The binding site on pyrimidine/purine nucleoside phosphorylase posed a problem of mixed chemistry. Its strands and loops presented aromatic rings among hydroxyl, amide and charged groups, so a binder had to cover nonpolar surface while leaving polar atoms either paired or in contact with water. Variants of a helical, 64-residue minibinder were compared at this site. All structures and shifts in binding described here were predicted by computation, and none was observed in an experiment.

Target sequence: MLNVNEYFEGRVKSIAFTNSQGVATVGVMEPGDYEFSTAKAEIMQVVSGALSVRLPEQEDWQTFAAGSRFDVPANSRFQVQISEQSAYLCYYLDEADA

Starting binder: SLFRRFLDENPNVDPFQEGFARQAIEAFEERGPEAIEEAYRILKPRASPRFLRALLRFLRRAAQ

Backbone model:
């Protein structure tokens, strides 16, 4: 059974799933500022809207629009700014498969 | 490691919140029990209530 997960006091909602490509979440974010922490490395794919992101060890923000993607290292933190409701797909990379 | 033990004891944690757990557990490993209140303050506005309760219970037990 699929479940809706809620984060940031309801400003982010996601559904976790697993398929042949691995473990993933698909979610929607309200406008706002966020900080995320990673355990596994992640591939973030922007589905709709745009995410402005400051990746680890970067001082500058980069904007990723729909159809683009970015990678986040394991054991990291990154910041996201959202100006309109935006949707993403995220795959979590297993260390054993790296 | 303490993080792997948390995940083993809490297999239903969704992959999004594993990062929050790593952050809090690393702080606890570095600074000990005083990091527990910091974890609550930082994660209360970010994590789900069920996840946060499980994480804090785990950290308090580890502090004994």
């Amino acid at each position: 059974m699929l479940n809706v997960n809620e984060y940031f006091e309801g400003r982010v909602k996601s559904i976790a799933f697993t398929n042949s490509q691995g473990v993933a979440t698909v979610g929607v974010m309200e406008p706002g500022d966020y900080e995320f922490s990673t355990a596994k490395a992640e591939i973030m794919q922007v589905v709709s809207g745009a995410l402005s992101v400051r990746l680890p060890e970067q001082e500058d923000w980069q904007t990723f629009a729909a159809g683009s993607r970015f990678d986040v290292p394991a054991n990291s933190r990154f910041q996201v700014q959202i100006s309109e409701q935006s949707a993403y797909l995220c795959y979590y990379l297993d260390e054993a498969d790296a | 490691s303490l993080f792997r033990r948390f995940l083993d004891e809490n297999p239903n944690v969704d992959p999004f919140q594993e990062g929050f757990a790593r952050q809090a557990i690393e702080a606890f490993e570095e600074r000990g029990p005083e990091a527990i209140e910091e974890a609550y303050r930082i994660l209360k506005p970010r994590a789900s209530p069920r996840f946060l309760r499980a994480l804090l219970r785990f950290l308090r037990r580890a502090a004994q």

Each round changed the reference, meaning the best design so far, and was judged against it. Residues belong to the binder unless identified as the target's.

Round 1, F20→L/S48→A, replaced a ring in helix 2 that rested against target F8 and a loop serine that grazed target E6. Predicted affinity fell sharply. The model could not place the variant reliably. Loss of the contact between aromatic rings was a plausible cause, although the two changes were not separated here.

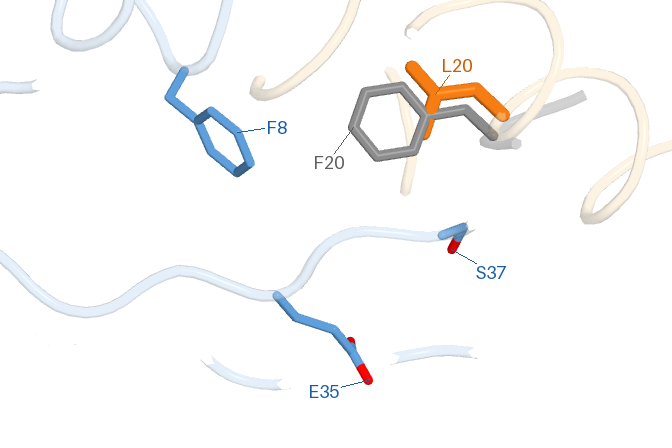
F20→L near target F8, E35 and S37, with the old side chain in gray, the new one in orange and target residues in blue. Only one of the repeated predictions is pictured each time, with dashes for its possible hydrogen bonds; the text counts only contacts that most of the models share.

In round 2, F16→H altered a residue that lay against target Y7, F8 and F36. The variant was less likely to bind, by the model, and had no dependable binding geometry. Histidine kept a ring but added polar nitrogens, which probably suited this aromatic patch poorly.

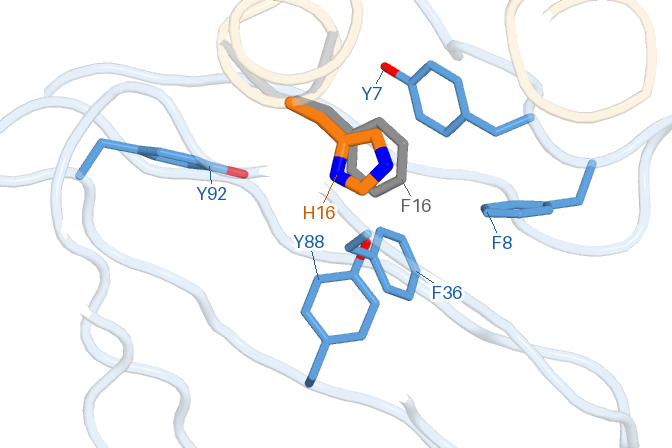
F16→H among target Y7, F8, F36, Y88 and Y92.

Round 3 made P15→W at the start of helix 2, where proline touched target A16, V23, T25 and Y92. Predicted affinity fell steeply, and no clear complex emerged. Proline is compact and fits the first turn of a helix well, so tryptophan may have both crowded the site and loosened the backbone.

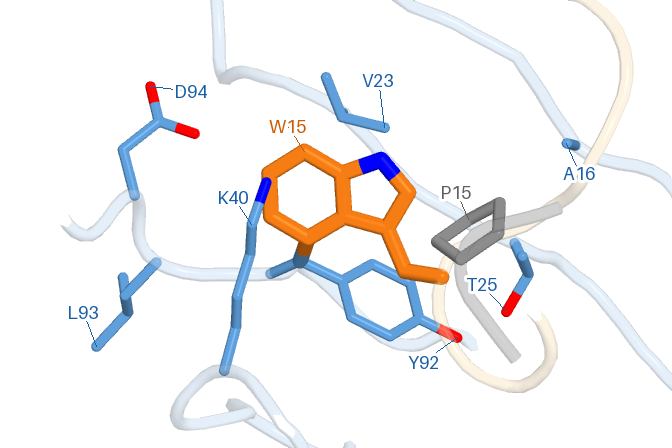
P15→W with target A16, V23, T25 and Y92.

Round 4 tested F16→I, again replacing the ring that met target Y7, F8 and F36. Predicted affinity rose, and the variant became the reference. Isoleucine retained target Y7 and F36 but lost target F8, while binder P15 gave up target A16 and V23. The contacts alone did not explain the gain; a branched, fully nonpolar side chain may have fitted better than either ring.

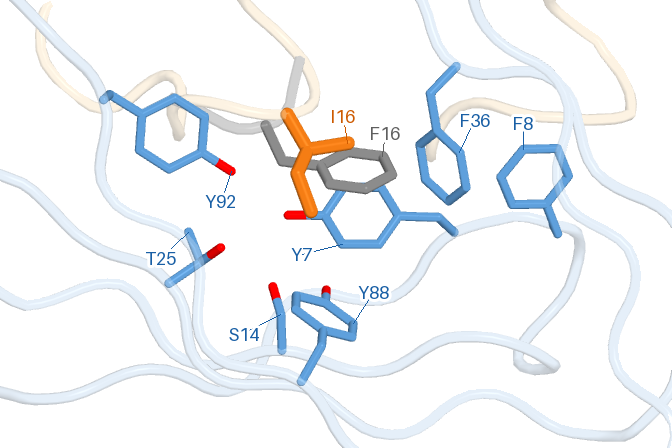
F16→I beside target Y7, F8, T25 and F36.

In round 5, Q17→Y/F20→Q changed residues that leaned on target Y7 and F8, respectively. By the model, the variant was far less likely to bind, and its placement was uncertain. Glutamine was probably a poor substitute for the ring at position 20, though the bulkier tyrosine could also have interfered.

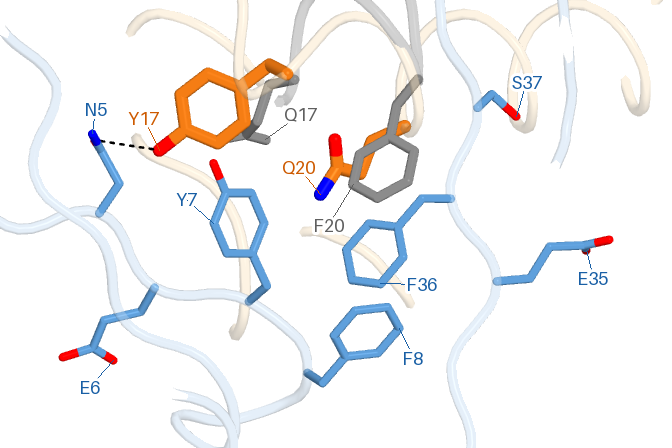
Q17→Y/F20→Q near target Y7, F8 and F36.

Round 6, P15→T/E26→L, replaced the proline, now touching target T25 and Y92, and a helix 2 glutamate that hydrogen-bonded to target N75. A large fall in predicted affinity followed, without a reliable structure of the complex. Leucine's side chain could not make that bond and threonine lacked proline's rigidity, so either might have been responsible.

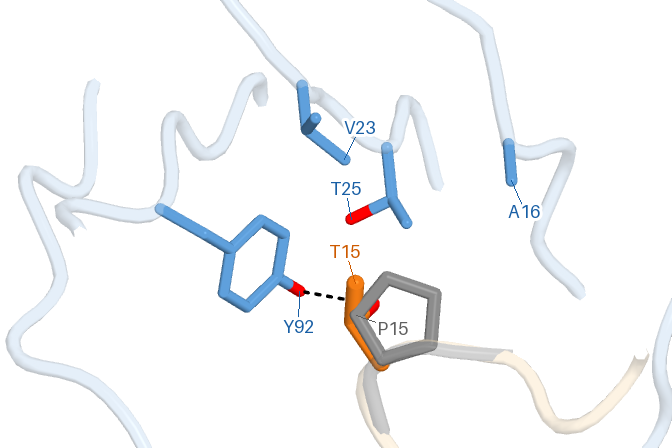
P15→T beside target A16, V23, T25 and Y92.

Round 7 made F20→L alone, removing the ring next to target F8. Predicted affinity fell sharply, and the model found no convincing arrangement. Nonpolar character was apparently insufficient here. A need for phenylalanine's broad, flat face would fit this result and both earlier variants at position 20.

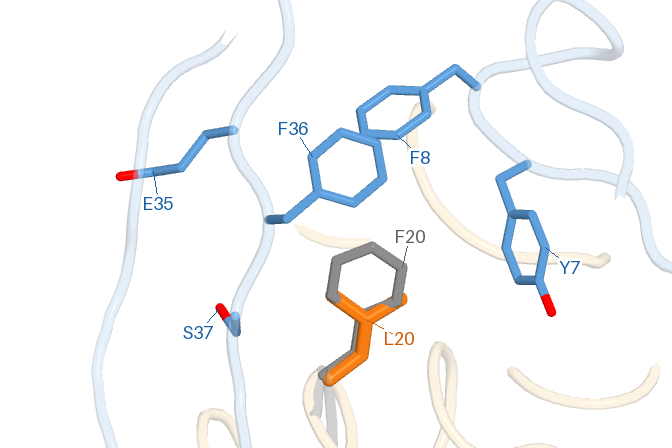
F20→L with target Y7, F8, E35, F36 and S37.

In round 8, P15→M/E26→L again changed the proline against target T25 and Y92 and the glutamate bonded to target N75. The variant was much less likely to bind, by the model, and could not be positioned with confidence. Flexible methionine may have been a poor replacement for proline, but E26→L, shared with round 6, could equally have explained both results.

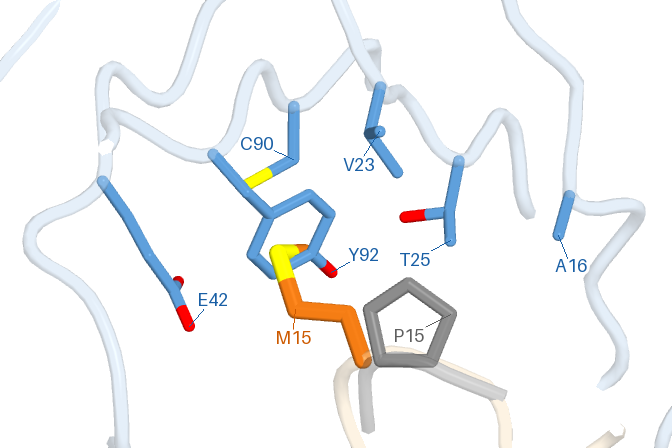
P15→M, overlaid on the reference's pose, near target A16, V23, T25 and Y92.

Round 9 introduced I16→V/E18→F into helix 2. The isoleucine had contacted target Y7 and F36, whereas the glutamate only brushed target A39. Predicted affinity fell. Valine touched target Y7 and T25 but no longer F36, and the new phenylalanine reached target K40. Binder P15 regained target A16 and V23, while binder Q23 lost its packing against target S37. Valine may have been too short for the aromatic patch, although its effect was not isolated.

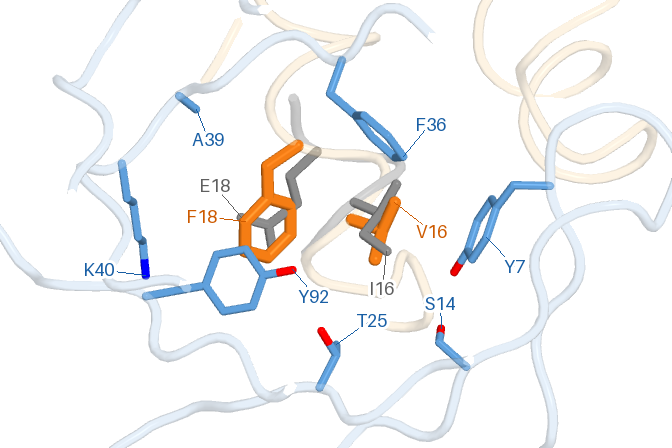
I16→V/E18→F with target Y7, T25, F36, A39 and K40.

Round 10 made R22→E/R46→K. R22, in helix 2, had hydrogen-bonded to the backbone of target T38 and S76 and lain against target T38, A39 and N75. The loop residue R46 had touched target F8 and E35, forming a backbone-to-backbone hydrogen bond with the former and a salt bridge with the latter. The variant was less likely to bind, by the model. Lysine preserved those interactions and added a bond to the backbone of target E35, whereas glutamate kept only the contacts with target A39 and N75. The losses pointed to position 22, without excluding a cost from lysine.

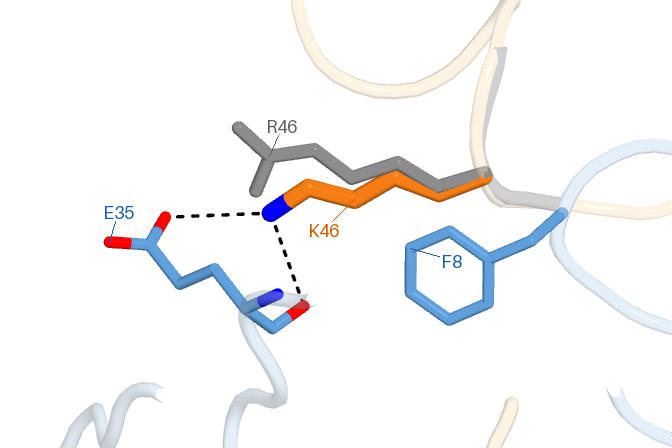
R46→K beside target F8 and E35.

In round 11, D14→F/Q17→F changed two neighbors of target Y7. D14, in the loop before helix 2, had hydrogen-bonded to that tyrosine and also touched target N5. Predicted affinity fell greatly, leaving no trustworthy pose. The rings removed polar groups and added bulk, either of which could have disturbed this edge of the interface.

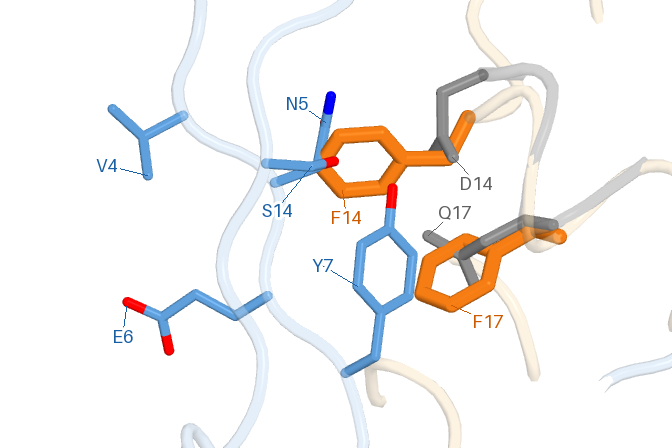
D14→F/Q17→F, overlaid on the reference's pose, near target N5, E6 and Y7.

Round 12 tested P45→I at a loop position in marginal contact with target F8, E9 and R11. Predicted affinity fell. Isoleucine nevertheless settled against target E9 and formed a backbone hydrogen bond with it, and binder F20 gained contact with target F36. These additions did not explain the decline; proline may have helped hold the loop bearing R46 in shape.

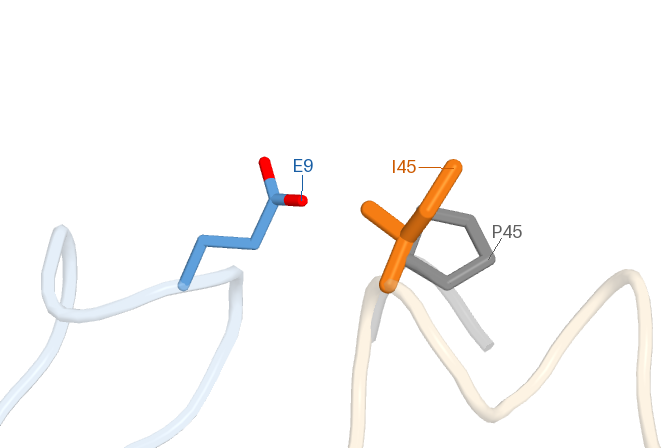
P45→I next to target E9.

Round 13 combined Q23→E/I42→E. Q23, in helix 2, had touched and hydrogen-bonded to target S37, while I42, in helix 3, had no consistent target contact. The variant was more likely to bind, by the model, and both changes were carried forward. E23 kept the interactions with target S37, and each glutamate formed a salt bridge with target R77. Complementary charge was the likely benefit, even though binder R46 now lay near that same positive residue. Neither change could be credited alone.

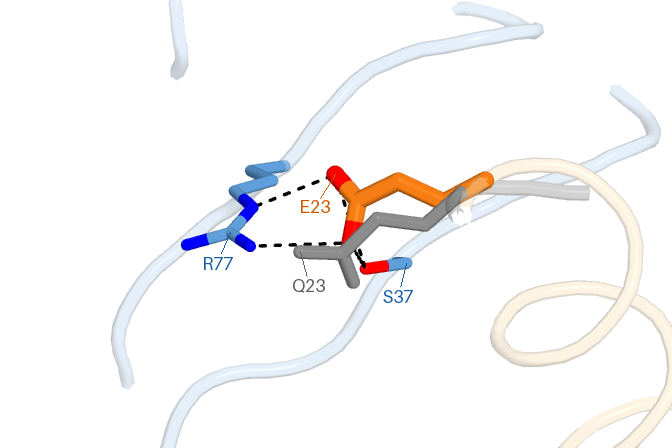
Q23→E with target S37 and R77.

In round 14, D14→A/Q17→V replaced the aspartate that met target N5 and bonded to target Y7, together with the glutamine beside that tyrosine. Predicted affinity fell steeply, and the binding geometry was unresolved. Small nonpolar residues had now fared poorly here, as had large ones, suggesting that polar character mattered at one or both positions.

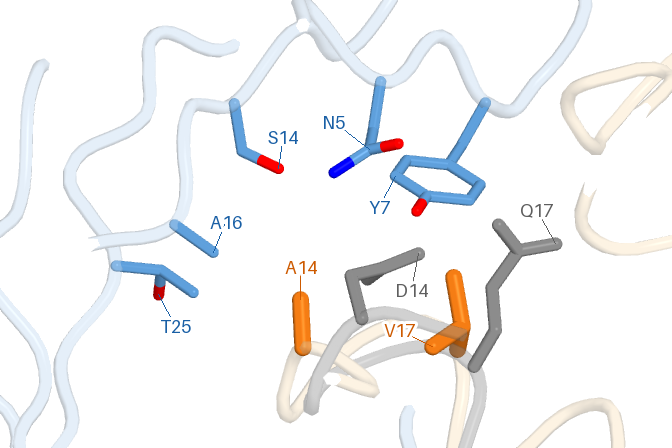
D14→A/Q17→V near target N5, Y7 and S14.

Round 15 made G19→A/E23→I in helix 2. The glycine had lightly touched target S37, T38 and A39, and the glutamate had paired with target S37 and R77. By the model, this variant was far less likely to bind and had no well-defined placement. Isoleucine could supply neither the hydrogen bond nor the salt bridge, and alanine's methyl group may also have obstructed the helix's close approach.

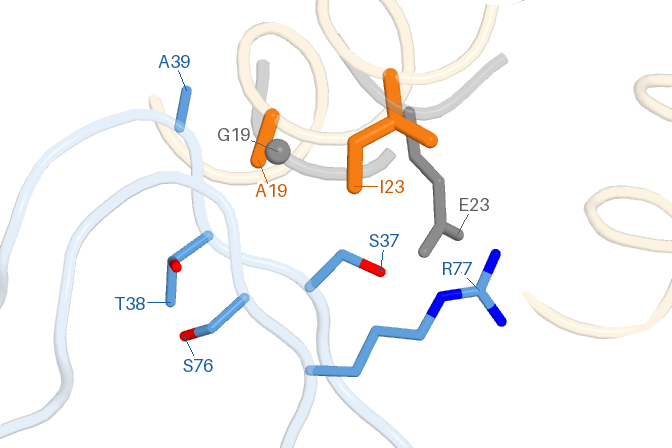
G19→A/E23→I beside target S37, T38, A39 and R77.

Round 16, D14→I/P15→L, changed the aspartate at target N5 and Y7 and the proline at target T25 and Y92. Predicted affinity fell by a wide margin. Leucine kept proline's partners, but isoleucine only skimmed target Y7 and A16, and the hydrogen bond disappeared. That loss was a plausible cause, as was a less stable start to the helix, which an aspartate followed by proline often supports.

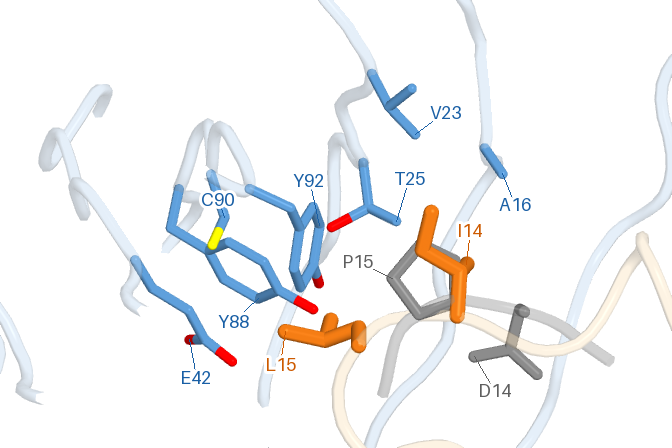
D14→I/P15→L with target A16, V23, T25 and Y92.

In round 17, P15→E/I16→F replaced the proline against target T25 and Y92 and restored phenylalanine where isoleucine met target Y7 and F36. The variant was much less likely to bind, by the model, and yielded no reliable complex. Reversing round 4 probably contributed, and a charge in proline's largely nonpolar surroundings may have added to the cost.

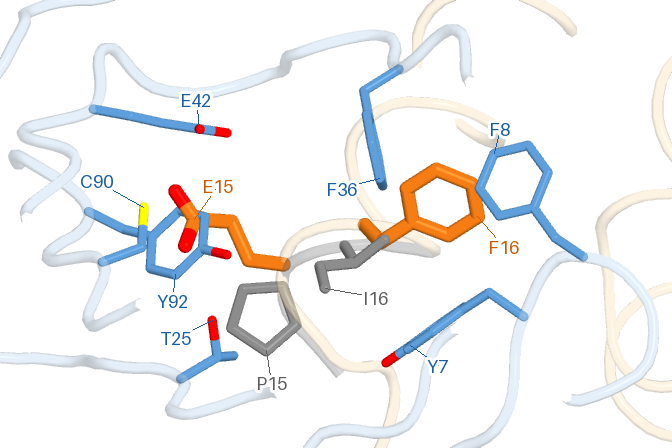
P15→E/I16→F, overlaid on the reference's pose, near target Y7, T25, F36 and Y92.

Round 18 made F3→L/R22→Q. F3, in helix 1, had rested on target A39. R22 had touched target A39 and N75, hydrogen-bonding to the latter and to the backbone of target T38. Predicted affinity rose, and both changes were kept. Leucine made only faint contact with target A39, and glutamine retained arginine's interactions except the backbone bond. Elsewhere, E18 gained contact with target A39, E26 bonded to target N75, and R46 bonded to target S37, while E42 lost its salt bridge to target R77. The smaller side chains may have let their neighbors settle closer, though their separate effects were unknown.

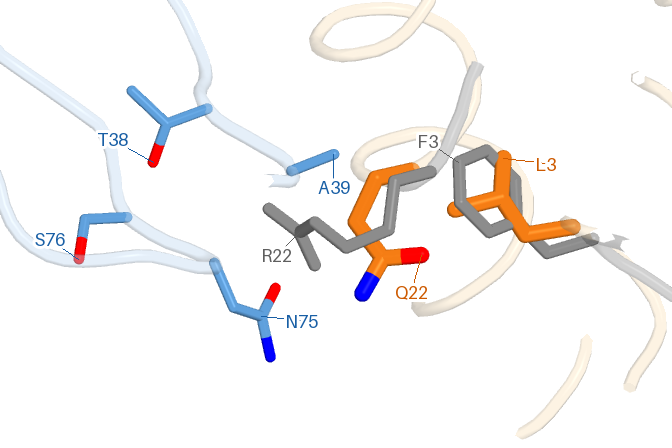
F3→L/R22→Q near target T38, A39, N75 and S76.

The best design overall came from round 18 and carried F3→L/F16→I/R22→Q/Q23→E/I42→E. Its predicted affinity was far above that of the starting binder, and its interface was modelled with confidence.

Final binder: SLLRRFLDENPNVDPIQEGFAQEAIEAFEERGPEAIEEAYRELKPRASPRFLRALLRFLRRAAQ

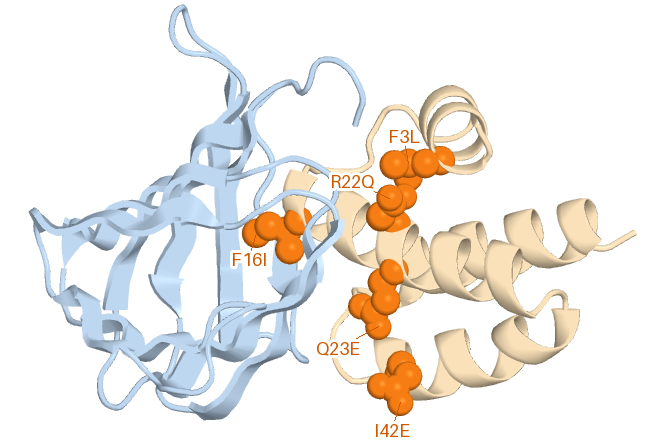
The whole final complex, with the target in pale blue, the binder in pale orange and side chains that differ from the start as orange spheres.

Taken together, the predictions favored an interface carried by helix 2, with closely fitted nonpolar residues against the target's rings. These were proline at position 15 against target T25 and Y92, isoleucine at 16 against target Y7 and F36, and phenylalanine at 20 against target F8. Single changes supported each of these preferences.

Around that core, the model favored polar partners, although the evidence came from paired changes. D14 and Q17 met target Y7, Q22 and E26 hydrogen-bonded to target N75, and the acidic E23 engaged target S37 and R77. From its loop, R46 bonded to the backbone of target F8 and paired its positive charge with target E35.

The predictions argued against replacing F20 or the prolines at 15 and 45, and against a polar ring at 16. Less directly, they disfavored nonpolar replacements at 14, 17, 23 and 26, and added bulk at G19. Extra contacts did not reliably raise predicted affinity, which appeared to depend more on matching each side chain's shape and polarity to its part of the site.